# A minibinder against an Mrr domain protein from Thermaceae

The binder covered a largely helical surface of its target, a type IV restriction endonuclease Mrr domain-containing protein from Thermaceae. Aromatic and aliphatic side chains formed a hydrophobic patch there, bordered by charged residues and loops.

Target sequence: MVYLRLANFMTPTPAPKRNLARYLAALLNRCPNWVAALPEALSGPQLTARSPSGVVYAFDLQMEGPVGEAEVEGLYKALIPGQRGVMVCQTGEYTPAALERAQEHQILLWSFEQLDYLILAAELEMNAPLAYAGLEVEAPKTYAPEAEPSITASGVFRV

Starting binder, 63 residues: MSLKEAFKLLEELATTDPKKAVKIVKKMKKEFVKKSKDKKDGKRIKRKFKFFERYFAYLKRNN

Predicted complex (target, then binder):
């Protein structure tokens, strides 16, 4: 017994994953009208965030790649109806099967590129850069009153 | 040492000693950029390290 208790007590603490979730939540909470929270449950997404449009995103933080279809499927099964899933793999290492499964389940796949957009949005306290990260499709397509469709060098007509 | 291994070690260090992680990530950035294959690769490496510099600074402030 003592050794069995020590082994059981040494259940790995997901401190690096929890730290990343804390940081991403802090970034999202700096964006106007976003509300991010860290669920207490040890299973399922590590972070949730409600967008200004009311969509709830559930974030699955994968500390190591490559991320495969099993991880994507696991996130899909953990979603509450109406939630949209976001898989985060810092290295961006997703297998082809993961890409296909994410497309089938409409799960967003993030890497450093999307994290850069989030950091920028948080620093500027803006919502529009998050549309480039894929969180808000309805970011206003602001146009100047005089803005007109441009004709490209290829001769494509824009009416 | 690969970038992947370096970042894993730095994340583990940042959990226990974020002040040291902030110092070491800056030193490692210089070394990996110096070893980069070309300008484009060096820029990509700088970008990845910039994320961790900001992240570890956050951990330092909030620990």
């Amino acid at each position: 017994m003592v050794y069995l208790r020590l082994a059981n007590f040494m259940t790995p603490t997901p401190a690096p994953k929890r730290n990343l979730a804390r940081y991403l939540a802090a970034l999202l909470n700096r964006c106007p009208n976003w509300v991010a929270a860290l669920p207490e449950a040890l299973s399922g997404p590590q972070l949730t965030a409600r967008s200004p449009s009311g969509v709830v995103y559930a974030f699955d933080l994968q500390m190591e790649g490559p991320v495969g279809e099993a991880e994507v499927e696991g996130l899909y099964k953990a979603l509450i109806p109406g939630q949209r899933g976001v898989m985060v793999c810092q290295t961006g290492e997703y297998t082809p099967a993961a890409l296909e499964r994410a497309q089938e389940h409409q799960i967003l796949l993030w890497s450093f590129e999307q994290l850069d957009y989030l950091i920028l949005a948080a620093e500027l306290e803006m919502n529009a850069p998050l549309a480039y990260a894929g969180l808000e499709v309805e970011a206003p397509k602001t146009y100047a009153p005089e803005a007109e469709p441009s004709i490209t060098a290829s001769g494509v007509f824009r009416v | 040492m690969s970038l992947k291994e370096a970042f894993k070690l730095l994340e583990e260090l940042a959990t226990t000693d974020p002040k040291k992680a902030v110092k070491i990530v800056k030193k490692m950035k210089k070394e990996f950029v110096k070893k980069s294959k070309d300008k484009k690769d060096g820029k990509r490496i700088k970008r990845k390290f910039k994320f961790f510099e900001r992240y570890f600074a956050y951990l330092k402030r909030n620990n």

All structures and binding effects described here were computed, with none measured experimentally. Each trial began from the parent sequence, meaning the best design up to that point.

## The polar rim

Trial 1 put lysine in place of Arg47 and alanine in place of Arg54 on binder helix 3. The arginines had formed salt bridges to target Asp116 and Glu123, respectively, and Arg54 also lay against target Ile119. Predicted binding deteriorated sharply versus the parent sequence, and no reliable pose emerged. Weaker pairing with this acidic edge was a plausible cause, though neither mutation could be blamed individually.

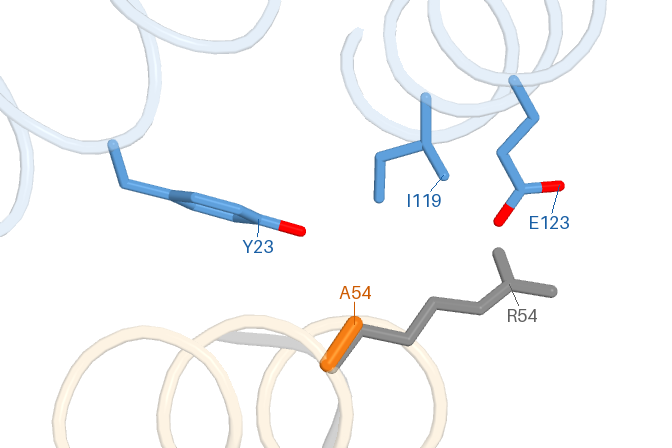
Alanine in place of Arg54, overlaid on the parent pose, with the old side chain gray, the new one orange, and target Tyr23, Ile119 and Glu123 blue. In every panel, a dashed line is a polar contact in that particular model; a bond that most other predictions lack is treated as absent in the text.

Trial 2 combined methionine in place of Glu11, which grazed target Met63 and Gln90, with aspartate in place of Asn62, which grazed target Arg22. Scoring suggested much poorer binding. The binder could not be placed with confidence, and such light contacts did not explain why.

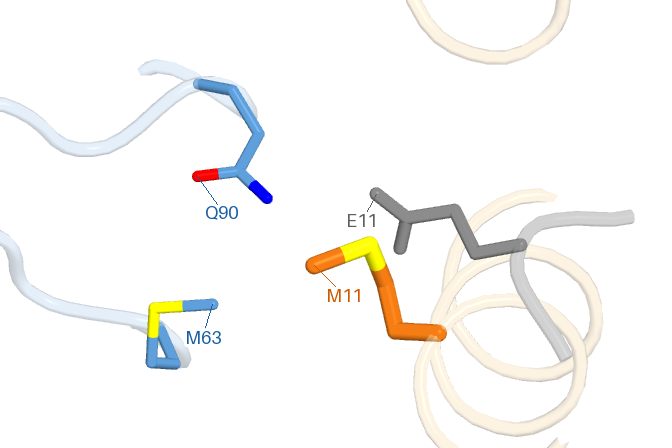
Methionine in place of Glu11, beside target Met63 and Gln90.

## The hydrophobic face of binder helix 3

Trial 3 put valine in place of Tyr55, which rested against target Asn19, Leu20 and Tyr23 and hydrogen-bonded to the backbone of target Pro16 and Leu20. The modelled interaction suffered badly, leaving no dependable pose. A short, branched side chain presumably could neither fill the ring's space nor replace its hydrogen bonds.

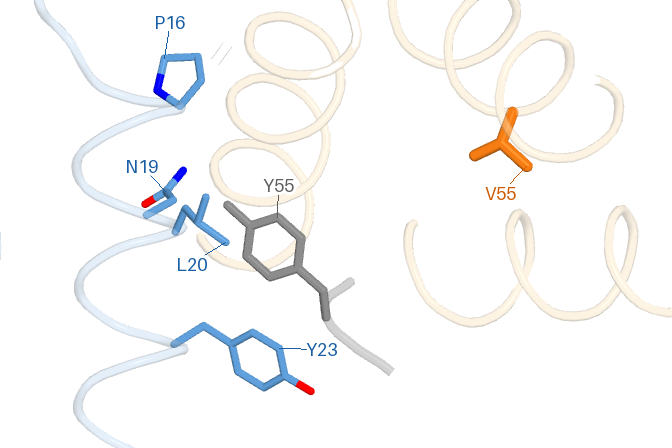
Valine in place of Tyr55, overlaid on the parent pose near target Pro16, Asn19, Leu20 and Tyr23.

Trial 4 introduced tryptophan in place of Tyr58, which lay across target Arg22, Tyr23 and Ala26. According to the prediction, this variant bound better, and it became the parent sequence. The indole met the same residues, probably covering them more fully, while binder Asn63 gained a hydrogen bond to target Arg22.

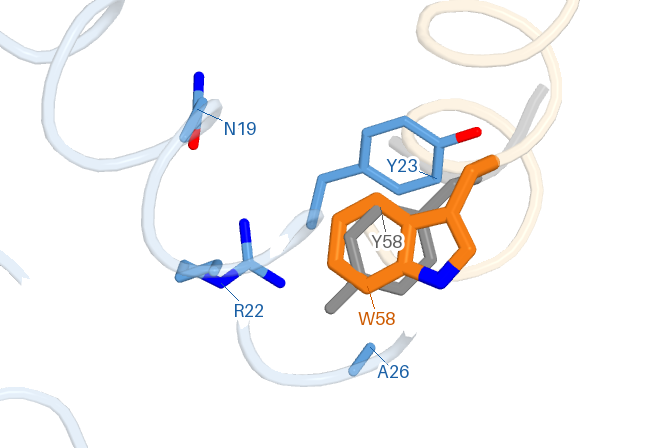
Tryptophan in place of Tyr58, with target Arg22, Tyr23 and Ala26.

Trial 5 put glutamate in place of Lys48, which leaned on target Phe112. Computed binding improved, and the mutation was kept. Glutamate still touched Phe112, and binder Tyr55 lost its hydrogen bond to target Pro16, so the contacts did not account for the gain. One possibility was reduced charge repulsion within the binder's very basic third helix.

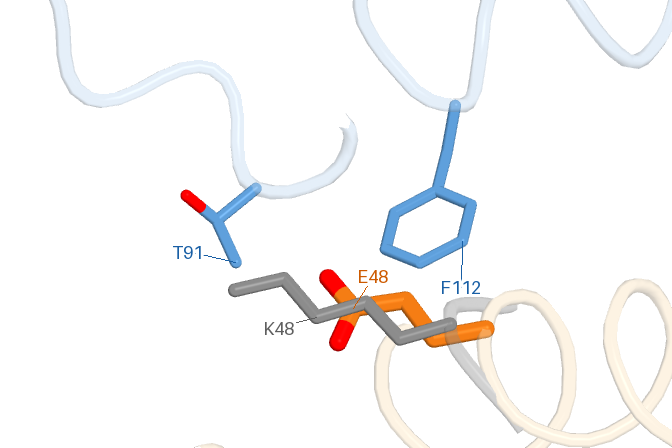
Glutamate in place of Lys48, near target Thr91 and Phe112.

Trial 6 tested tyrosine in place of Phe52, whose ring contacted target Gln90 and Phe112. Scoring suggested better binding, and the tyrosine was carried forward. It retained only the Phe112 contact. A hydroxyl may have suited this border between hydrophobic and polar surface, although no new bond showed it.

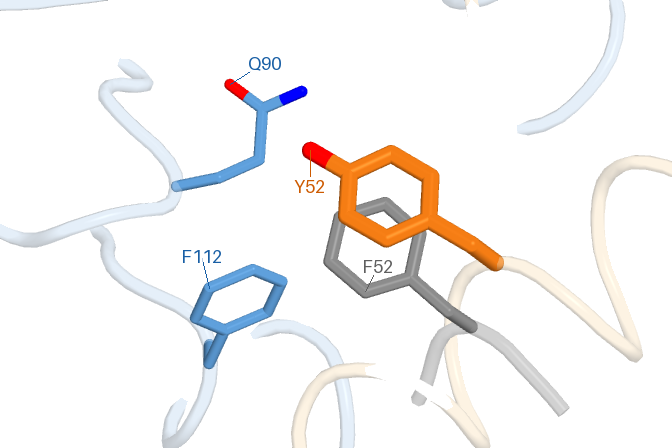
Tyrosine in place of Phe52, with target Gln90 and Phe112.

Trial 7 put leucine in place of Tyr55, which still touched target Asn19, Leu20 and Tyr23 and bonded to the Leu20 backbone. The predicted interaction suffered severely, with no convincing pose. Leucine was larger than valine, but aliphatic bulk apparently could not substitute for a flat ring tipped with a hydroxyl.

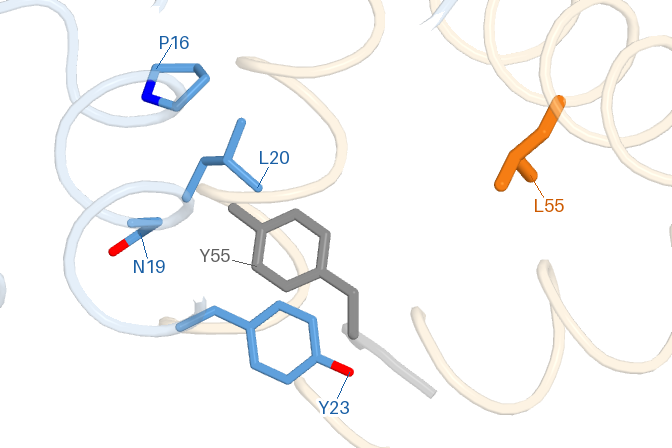
Leucine in place of Tyr55, superposed on the parent pose beside target Pro16, Asn19, Leu20 and Tyr23.

Trial 8 tried leucine in place of Phe51, which sat among target Tyr23, Phe112, Leu115 and Ile119. The variant was predicted to bind far worse than the parent sequence. Leucine lost Tyr23 while keeping the others, suggesting that the ring was needed to span the target helices on either side of the patch.

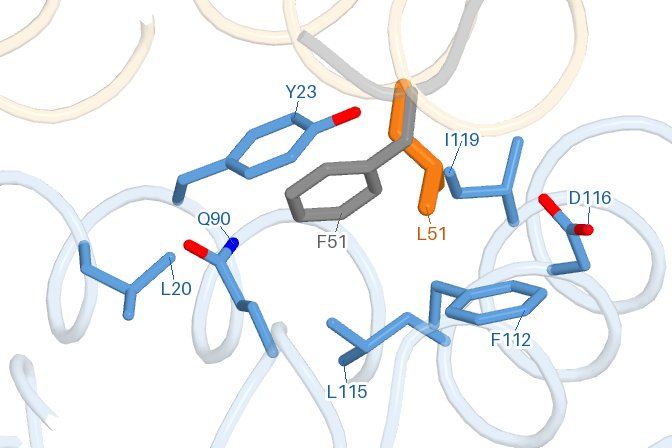
Leucine in place of Phe51, among target Tyr23, Phe112, Leu115 and Ile119.

## The flank along binder helix 1

Trial 9 paired tyrosine in place of Phe7, which only brushed target Phe112, with valine in place of Thr15, which touched target Ala15. Predicted binding improved, and both mutations entered the parent sequence. Binder Tyr7 settled against target Thr91 and Phe112, while binder Val15 reached target Ala15 and Pro16. Either extension of the packing could have helped.

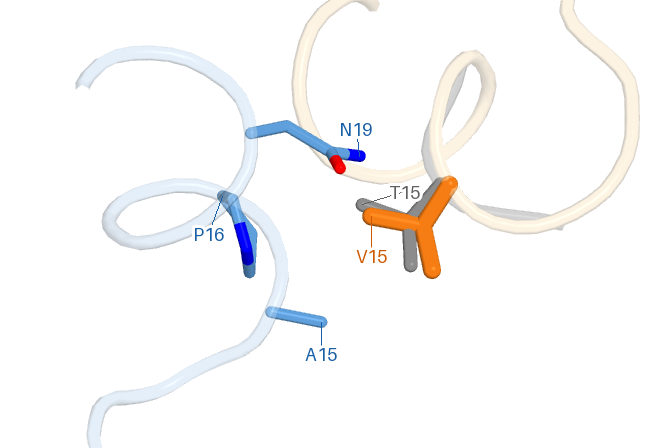
Valine in place of Thr15, near target Ala15, Pro16 and Asn19.

Trial 10 put valine in place of Tyr7, the ring lying on target Thr91 and Phe112. Scoring pointed to poorer binding. Valine made no lasting target contact, and binder Glu11 lost a hydrogen bond to target Gln90, although binder Phe51 picked up target Leu20. Position 7 seemed to need a longer reach.

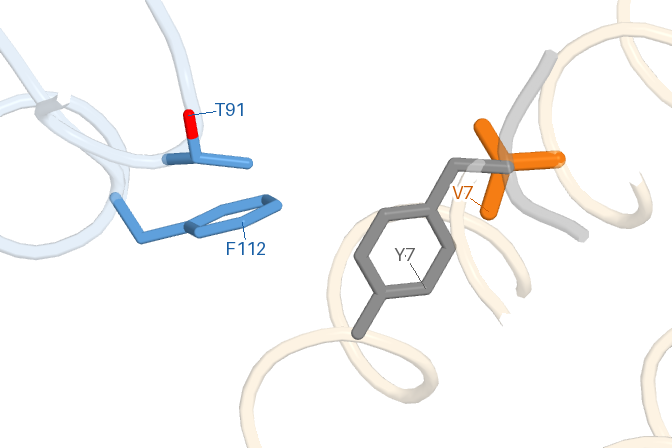
Valine in place of Tyr7, with target Thr91 and Phe112.

## The centre and edges of binder helix 3

Trial 11 tested leucine in place of Tyr55 on the updated parent sequence, where tyrosine retained its contacts with target Asn19, Leu20 and Tyr23. The computed interaction again suffered heavily, and the pose was uncertain. The added packing from helix 1 evidently could not compensate.

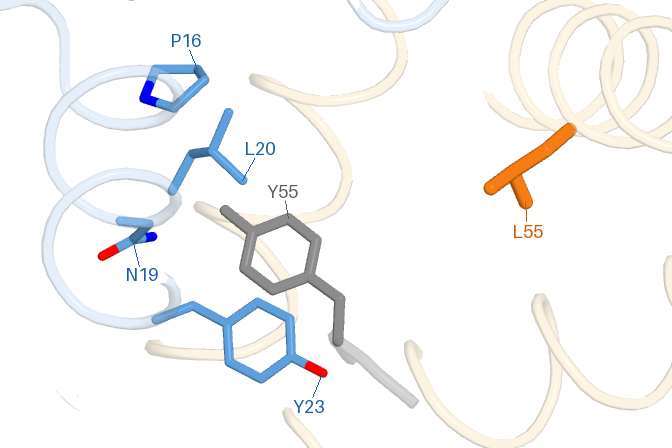
Leucine in place of Tyr55, laid onto the parent pose with target Pro16, Asn19, Leu20 and Tyr23.

Trial 12 put lysine in place of Arg54, the partner of target Ile119 and Glu123. According to the prediction, the variant bound about as well as the parent sequence, which was retained. Lysine preserved both the packing and the salt bridge, so a long, positively charged side chain appeared sufficient.

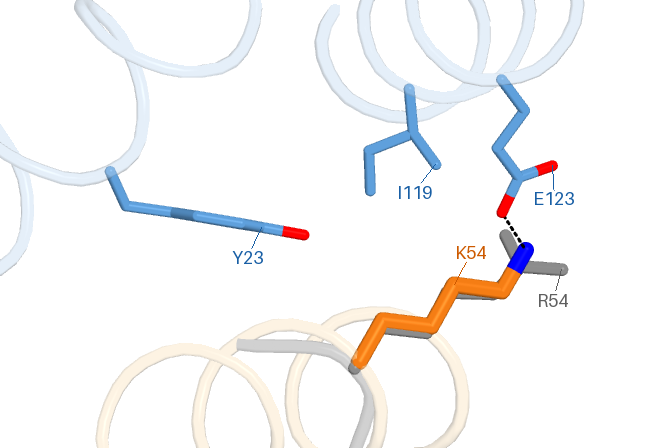
Lysine in place of Arg54, beside target Tyr23, Ile119 and Glu123.

Trial 13 introduced arginine in place of Glu48, which rested on target Phe112. Modelled binding deteriorated steeply. Arginine kept that contact, and binder Tyr52 even gained a hydrogen bond to target Gln90, so the contacts offered no explanation. Together with trial 5, the result suggested that this position preferred negative charge to positive.

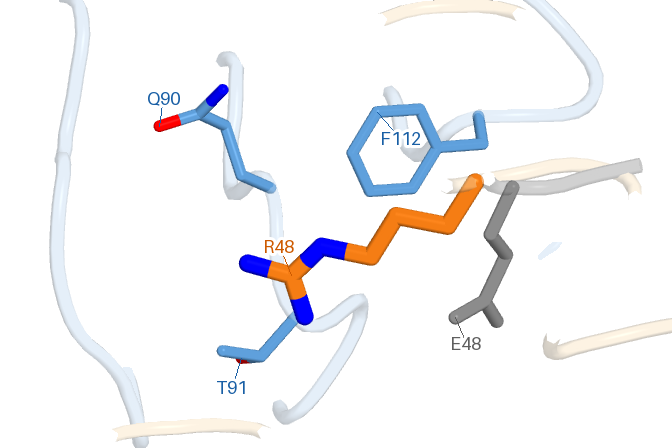
Arginine in place of Glu48, near target Gln90, Thr91 and Phe112.

Trial 14 combined serine in place of Asp38, a binder loop residue without persistent target contact, with leucine in place of Tyr55, which lay against target Asn19, Leu20 and Tyr23. Scoring suggested far poorer binding, and no trustworthy pose was found. Leucine alone had done the same, so the serine's effect could not be read.

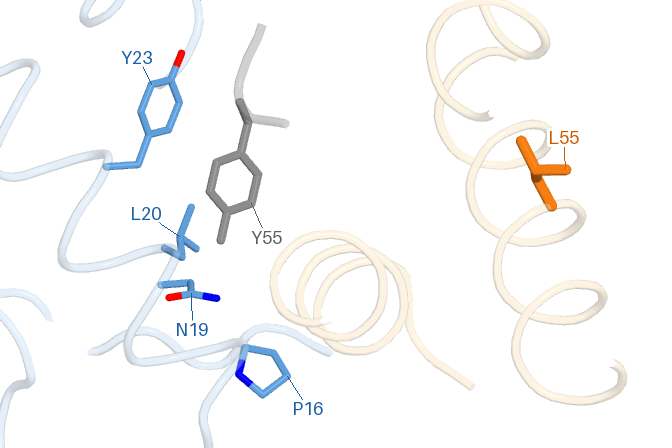
Leucine in place of Tyr55, overlaid on the parent pose by target Pro16, Asn19, Leu20 and Tyr23.

Trial 15 put lysine in place of Arg54, which engaged target Ile119 and Glu123, and leucine in place of Tyr55, which engaged target Asn19, Leu20 and Tyr23. The predicted interaction suffered greatly, leaving the binder's placement unresolved. Since lysine alone had been tolerated, the missing tyrosine was the likely cause.

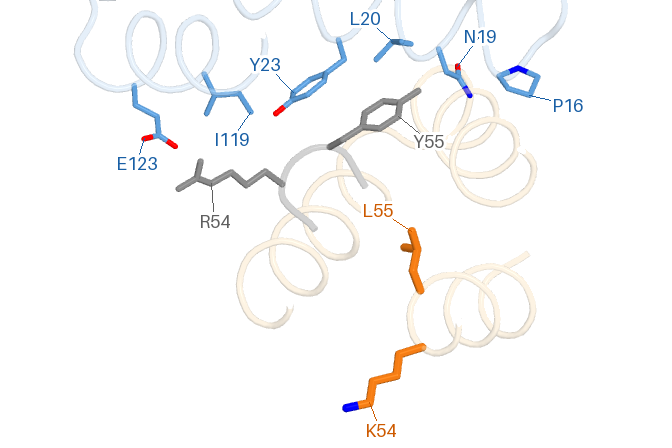
Lysine in place of Arg54 and leucine in place of Tyr55, superposed on the parent pose near target Leu20, Tyr23, Ile119 and Glu123.

Trial 16 tested phenylalanine in place of Leu59, which touched target Asn19. The variant was predicted to bind much worse than the parent sequence. The ring still met Asn19, and binder Arg47 and Phe51 gained contacts with target Phe112 and Leu20, respectively. However, binder Tyr55 lost its hydrogen bond to target Leu20, as did the backbone of binder Asn62 to target Arg22. The extra bulk may have nudged the helix out of position.

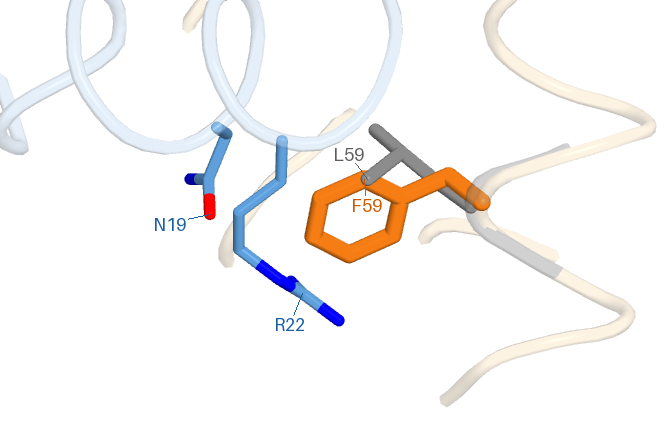
Phenylalanine in place of Leu59, with the parent binder laid onto the new pose beside target Asn19 and Arg22.

## The whole interface

The best design came from trial 9 and carried Tyr7, Val15, Glu48, Tyr52 and Trp58 as its mutations. It was predicted to bind far better than the starting binder, through a confidently modelled interface.

Final binder: MSLKEAYKLLEELAVTDPKKAVKIVKKMKKEFVKKSKDKKDGKRIKREFKFYERYFAWLKRNN

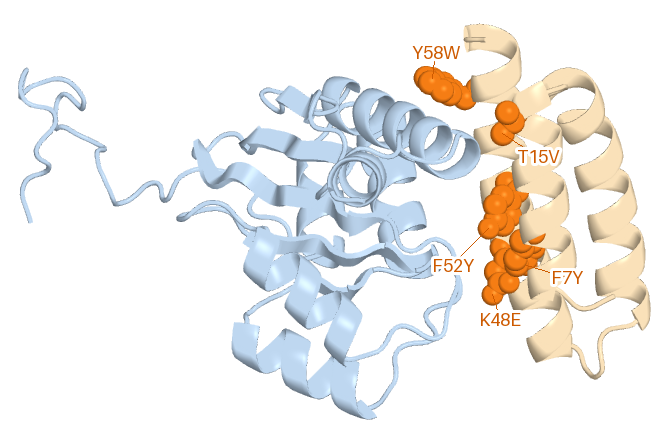
The final complex, with the target pale blue, the binder pale orange and side chains differing from the start as orange spheres.

The predictions favored an aromatic face on binder helix 3. Phe51 spanned the hydrophobic patch, and Tyr55 combined ring packing with a hydrogen bond to the target Leu20 backbone. Beside them, tryptophan at 58 suited target Arg22, Tyr23 and Ala26, while tyrosine at 52 suited target Phe112. On binder helix 1, Tyr7 extended the packing to target Thr91 and Phe112, accompanied by Val15, whose contribution was never isolated.

Around that core, the predictions favored arginine or lysine at binder position 54, opposite target Glu123, along with glutamate at 48 and leucine at 59. They argued against smaller aliphatic residues at 7 and especially at 51 and 55, against positive charge at 48, and against a bulky phenylalanine at 59.